Engineer: The target is an anti-sigma factor antagonist from Micromonosporaceae, possibly a single domain of it: MSLFMERASTPQATHEVEVLPDAVRVSLAGEFDLMTEQDLTTWLVGAIEAHPGRPVEVDMDRVTFLDSSGIRVLLSAHGLAARHGGSFRLTRASGMVREVLDIVDVYAFLSGEGDGGEAGPLAV

The starting design is a 64-residue minibinder: MSEERREEVERAFERYEYYKPFMSDEEIEEIDRRAKEIAEKYGLSIDEGYYIAYALRNFGPFLL

Here is the predicted structure of the unmutated complex.
């Protein structure tokens, strides 16, 4: 009998963690719903607890679906980072994922663009 | 609409259709109602409205 060739484990969602001089960047990719809720929680909690006090940036550029379960995890991780003395912000959400986040005002809250995150001027 | 946005909407529609038989009539009616409201309020297509209504279906009571 041949092996199940689809590799049922092809991940619906993935992540990468980069430790940078100024931040810990977590790059998310794929689709985030109830099926990935535990994975997303583990990844974000893991990054925050491994680097307490550090700014955590979550890059959303490759996220293609996000529902209320994923949004709740992001909001919970924001609070957790603050409790560990760090910070947490989203970057580069686009497409329909960005529309969803904008409608509930979560992107403005989590990106820092609404209040304190002025784009630094780049002298050219 | 970008190709990426179109694909996002199509995949969300496939998700909704797959799970719809396991939803109550009340859940389906709420998603249908909210999809139309969202599409009108934000100037989106009805399919984009369904994407958002499905994605936010359990976010809180303000989605009634």
């Amino acid at each position: 009998m041949s092996l199940f060739m689809e590799r049922a484990s092809t991940p619906q969602a993935t992540h990468e963690v980069e430790v940078l001089p100024d931040a810990v960047r977590v790059s998310l990719a794929g689709e985030f719903d109830l099926m990935t809720e535990q994975d997303l929680t583990t990844w974000l909690v893991g990054a925050i607890e491994a680097h307490p006090g550090r700014p955590v940036e979550v890059d959303m550029d490759r996220v293609t679906f996000l529902d209320s379960s994923g949004i709740r995890v992001l909001l919970s991780a924001h609070g957790l980072a603050a409790r560990h003395g760090g910070s947490f912000r989203l970057t580069r959400a686009s497409g329909m994922v960005r529309e969803v986040l904008d409608i509930v005002d979560v992107y403005a809250f989590l990106s820092g663009e609404g209040d304190g995150g002025e784009a630094g001027p780049l002298a050219v | 609409m970008s190709e990426e946005r179109r694909e996002e909407v199509e995949r969300a529609f496939e998700r909704y259709e797959y799970y719809k038989p396991f939803m109550s009539d009340e859940e389906i009616e709420e998603i249908d109602r909210r999809a139309k409201e969202i599409a009108e309020k934000y100037g989106l297509s009805i399919d984009e409205g369904y994407y958002i209504a499905y994605a936010l279906r359990n976010f809180g009571p303000f989605l009634l």

How does it sit?

Analyst: All structures and outcomes here are computed predictions rather than experimental findings. The binder mainly uses helices 1 and 3 to cover the target's hydrophobic F65, M96, V100, I103 and V104. On helix 1, R5 forms a salt bridge with target E99, R11 with target E31, and R15 with target E31 and D33.

Engineer: What does the first step do, with E48F in helix 3 and F59V in the following loop?

Analyst: Predicted affinity decreases sharply. Binder E48 lay against target M96, and F59 against target S68, I71 and V104. The variant cannot be placed reliably, so its contacts are unknown, and neither substitution can be blamed alone.

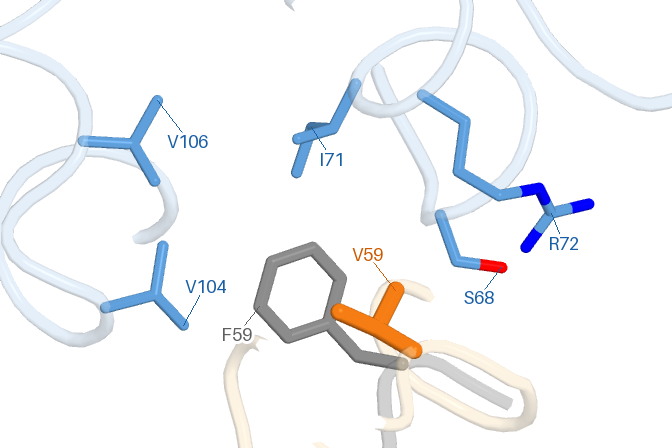
F59V near target S68, I71, R72 and V104, with the old side chain gray, the new one orange and target residues blue. These views use one predicted model apiece and draw its polar contacts as dashes; a bond that most other predictions lack is treated as absent in the text.

Engineer: And E8N with R11H, in helix 1?

Analyst: The pair is far inferior by the score. Binder E8 touched target M96 and hydrogen-bonded to its backbone, while R11 paired with target E31. A shorter, mostly neutral histidine may lose that salt bridge, but no dependable pose emerges to check.

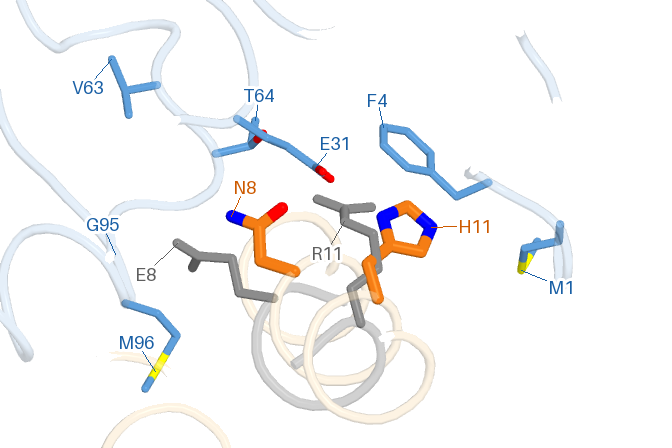
E8N and R11H near target E31, T64 and M96.

Engineer: What about R15E, on the same helix?

Analyst: The modelled interaction gets much weaker. Arginine bridged target E31 and D33 and leaned on target F65. Glutamate puts a negative charge beside both acids, probably repelling them. Binder I52 and F62 also lose touch with target V100 and V104, respectively.

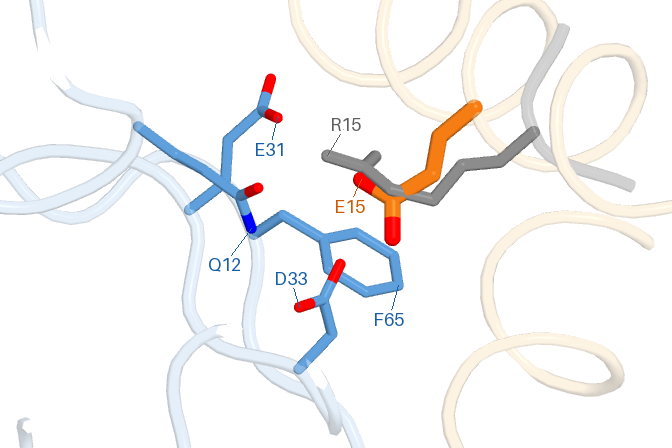
R15E near target E31, D33 and F65.

Engineer: How does R5Y fare, early in helix 1?

Analyst: It is expected to hurt badly. Tyrosine keeps contact with target M96 and adds G95, but gives up arginine's packing and salt bridge with target E99. Binder I52 also leaves target V100. A neutral ring seems a poor replacement for the charge pair.

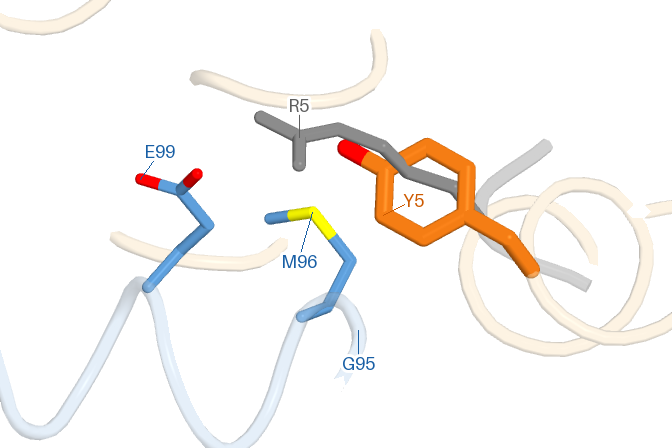
R5Y near target G95, M96 and E99.

Engineer: And Y42H in helix 2 with Y51Q in helix 3?

Analyst: There is a large decrease in predicted affinity. Histidine still meets target I103, but glutamine retains only M96 of the target's F65, M96 and V100. Binder R5 also stops packing against target E99. Losing the ring over that hydrophobic patch is a plausible cause, though this step does not isolate it.

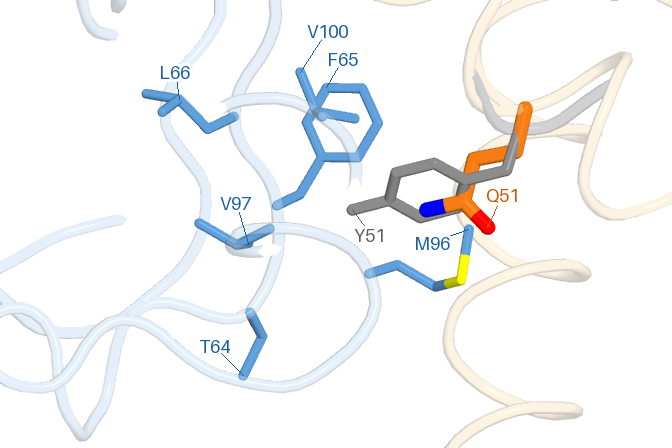
Y51Q near target F65, M96 and V100.

Engineer: What happens with E8I, in helix 1?

Analyst: Predicted affinity increases, making this the running best. Position 8 trades its contacts with target M96, including the hydrogen bond, for packing against target T64. Binder R11 gains packing with target E31, and Y18 with target F4, while R5 loses it with target E99, and F62 with target V104. Isoleucine may suit threonine's methyl group and help the helix settle.

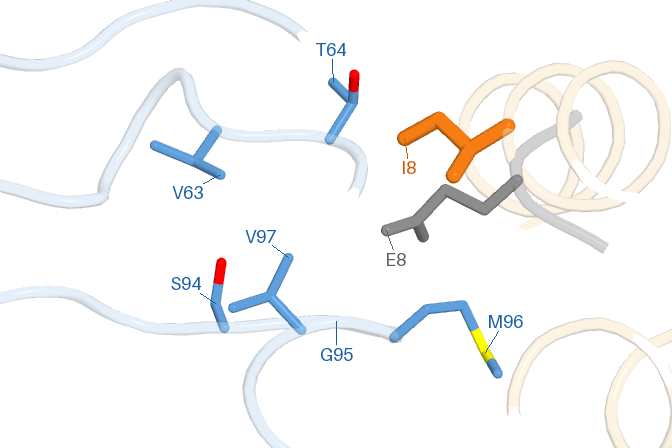
E8I near target T64, G95 and M96.

Engineer: With E8I carried forward, what does Y54F do in helix 3?

Analyst: It is inferior to the running best by the score. Either ring rests on target F65, so the contacts do not explain why the hydroxyl matters.

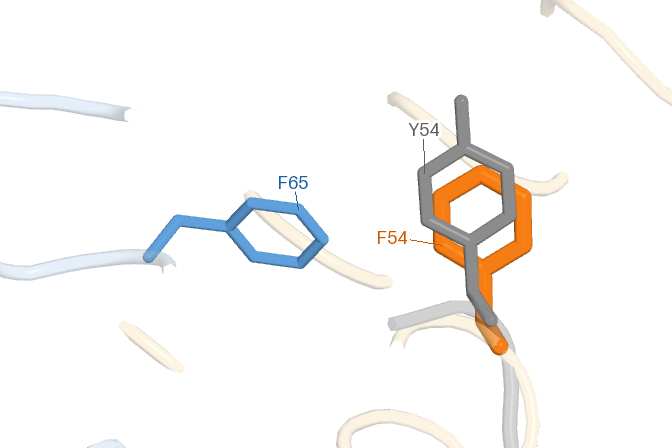
Y54F near target F65.

Engineer: And A12G, in helix 1?

Analyst: Predicted affinity is essentially unchanged, and alanine stays. Glycine loses the contact with target F65, and binder R15 stops packing against target E31. Both contacts appear dispensable.

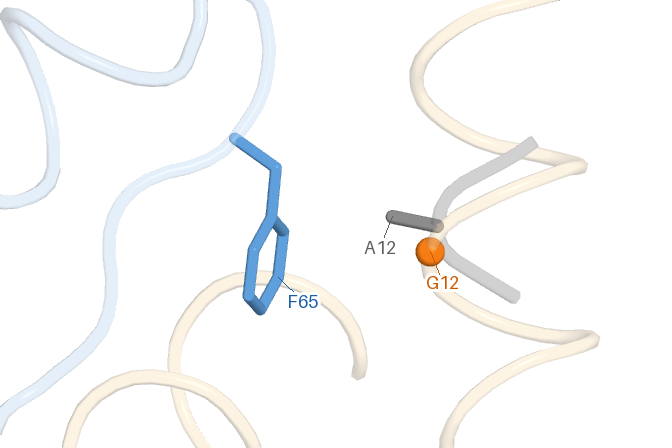
A12G near target F65.

Engineer: What about F59I with G60P, in the loop after helix 3?

Analyst: The modelled interaction gets stronger, and both substitutions join E8I in the running best. Phenylalanine reached target S68, I71 and V104, whereas isoleucine touches only S68. Binder position 60 makes no lasting contact either way, so contacts do not explain the gain. Proline might stiffen the loop, but neither substitution can be credited alone.

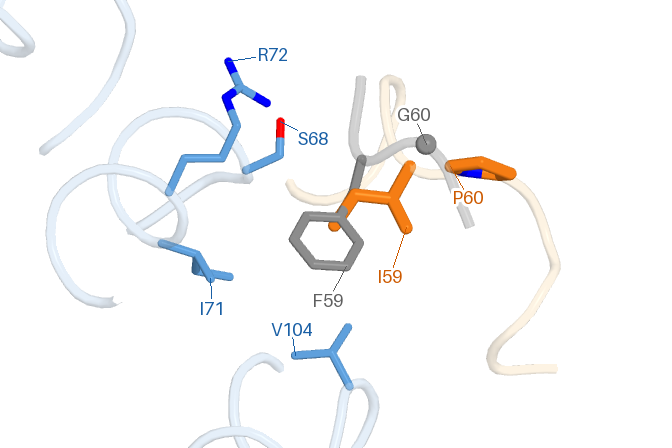
F59I and G60P near target S68, I71 and V104.

Engineer: And P61G, next along that loop?

Analyst: It is about level by the score, so proline remains. Neither residue engages the target steadily, which may explain the indifference.

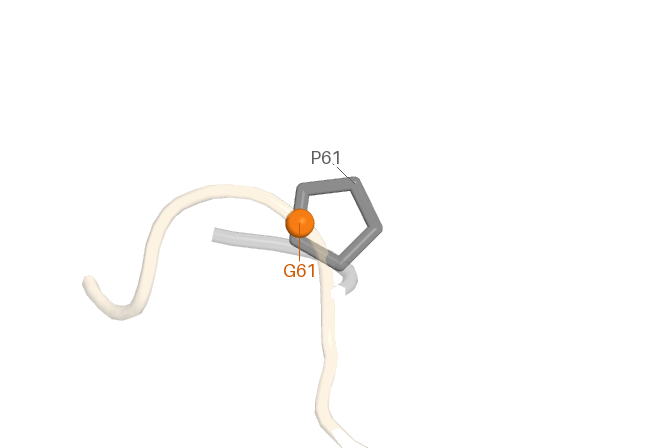
P61G, with no target residue near enough to draw.

Engineer: How do Y51F and Y54F fare together in helix 3?

Analyst: They are expected to hurt. Both rings keep their packing, and binder A55 gains target V100, but position 51 loses its hydrogen bond to the backbone of target T64. Since Y54F was unfavorable alone, that bond's worth remains uncertain.

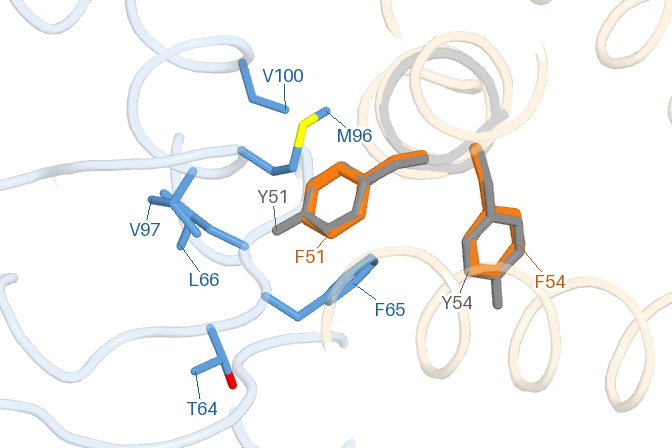
Y51F and Y54F near target T64, F65, M96 and V100.

Engineer: What does K36H do, in helix 2?

Analyst: The modelled interaction holds about steady, and the substitution is not kept. Neither lysine nor histidine has a persistent target partner, consistent with a position outside the interface.

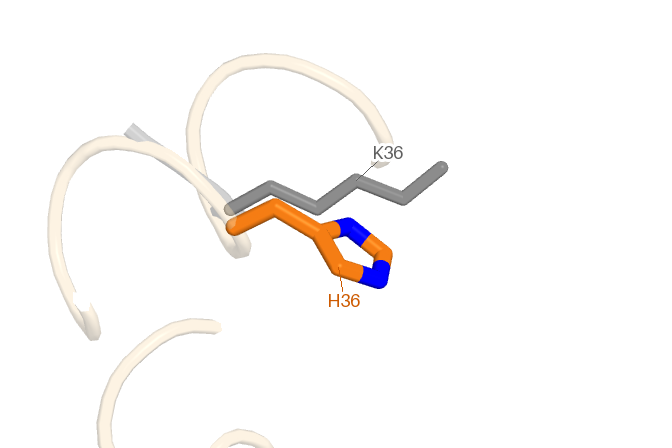
K36H, with no target residue within drawing range.

Engineer: And A12G combined with Y54F?

Analyst: Predicted affinity decreases. Glycine again loses target F65, while phenylalanine keeps it. Binder I8 picks up target M96, and R15 loses packing with target E31. The earlier single substitutions point to Y54F as the likelier cause.

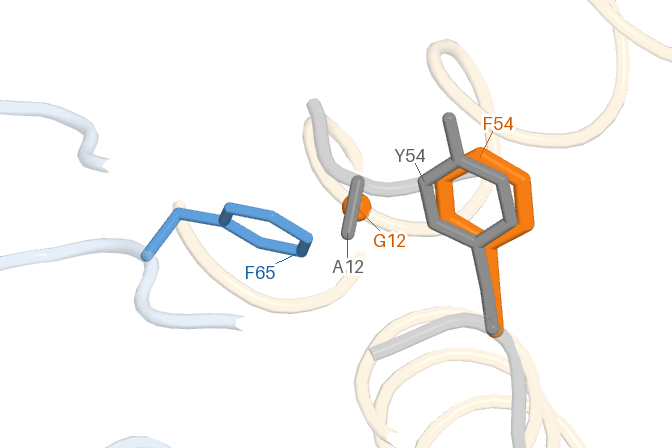
A12G and Y54F near target F65.

Engineer: What about L56F, in helix 3?

Analyst: By the score, it is far inferior. Leucine nestled against target V100 and V104, and with phenylalanine the binder has no trustworthy placement. The larger, rigid ring may not fit against those valines.

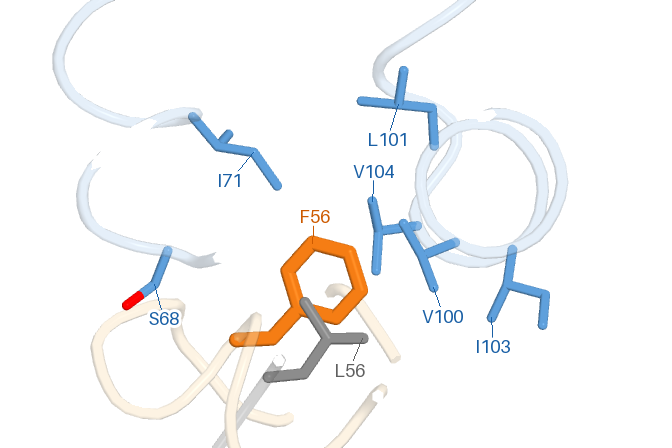
L56F near target V100, I103 and V104.

Engineer: And L44Y, in the loop before helix 3, with A55M in that helix?

Analyst: The modelled interaction becomes far weaker. Leucine only grazed target E99, whereas tyrosine hydrogen-bonds to it and lies against it and target I103. Methionine keeps alanine's contacts with target F65, D67 and S68 and adds V100, while binder R57 gains a backbone hydrogen bond to target S68. However, binder I8, V9 and A12 lose target T64, M96 and F65, respectively. Added bulk from either substitution may lever helix 1 away.

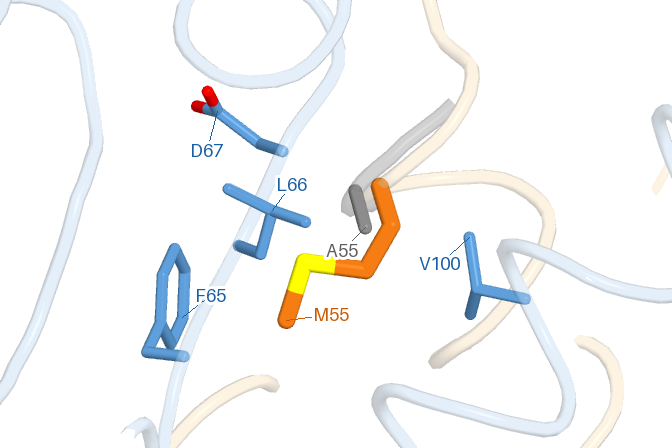
A55M near target F65, D67 and V100.

Engineer: What does A12G alone do on the current running best?

Analyst: It is expected to make little difference, and is not carried forward. The contact with target F65 disappears while binder I8 gains target M96, perhaps compensating.

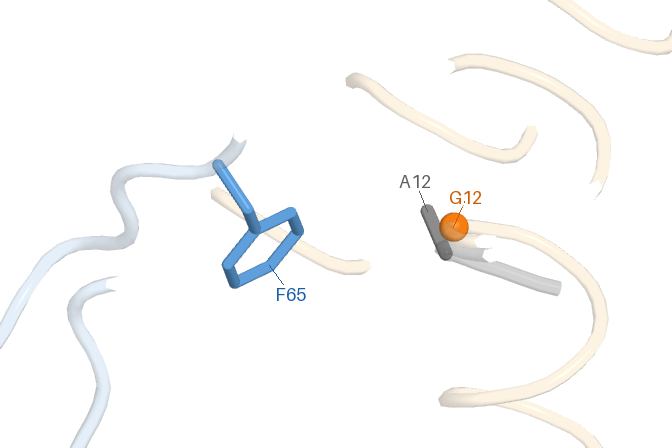
A12G beside target F65.

Engineer: Which design is best overall?

Analyst: The one carrying E8I, F59I and G60P, which is far superior to the start by the score and has a confidently predicted interface: MSEERREIVERAFERYEYYKPFMSDEEIEEIDRRAKEIAEKYGLSIDEGYYIAYALRNIPPFLL

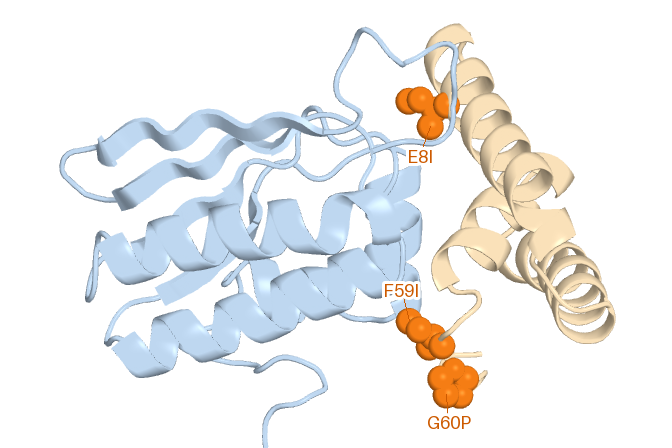
The final complex, with the target pale blue, the binder pale orange and the side chains from E8I, F59I and G60P as orange spheres.

Engineer: So what does this target want from a binder?

Analyst: The predictions favor a closely fitted hydrophobic center flanked by positive charge. Binder V9, Y42, Y51, I52, Y54, A55 and L56 cover the target's F65, M96, V100, I103 and V104. Arginines at binder positions 5, 11, 15 and 57 pair with the target's acidic E6, E31, D33, D67 and E99.

Single substitutions support arginine at binder positions 5 and 15, isoleucine over glutamate at 8, tyrosine over phenylalanine at 54, and leucine over phenylalanine at 56. Support for binder R11, Y51, a small residue at 55, and I59 with P60 comes only from paired changes. Positions 12, 36 and 61 tolerate the substitutions tried. The predictions argue against placing an acid beside target E31 and D33, giving up the salt bridge to target E99, or adding bulk around helix 3 at the expense of helix 1's contacts.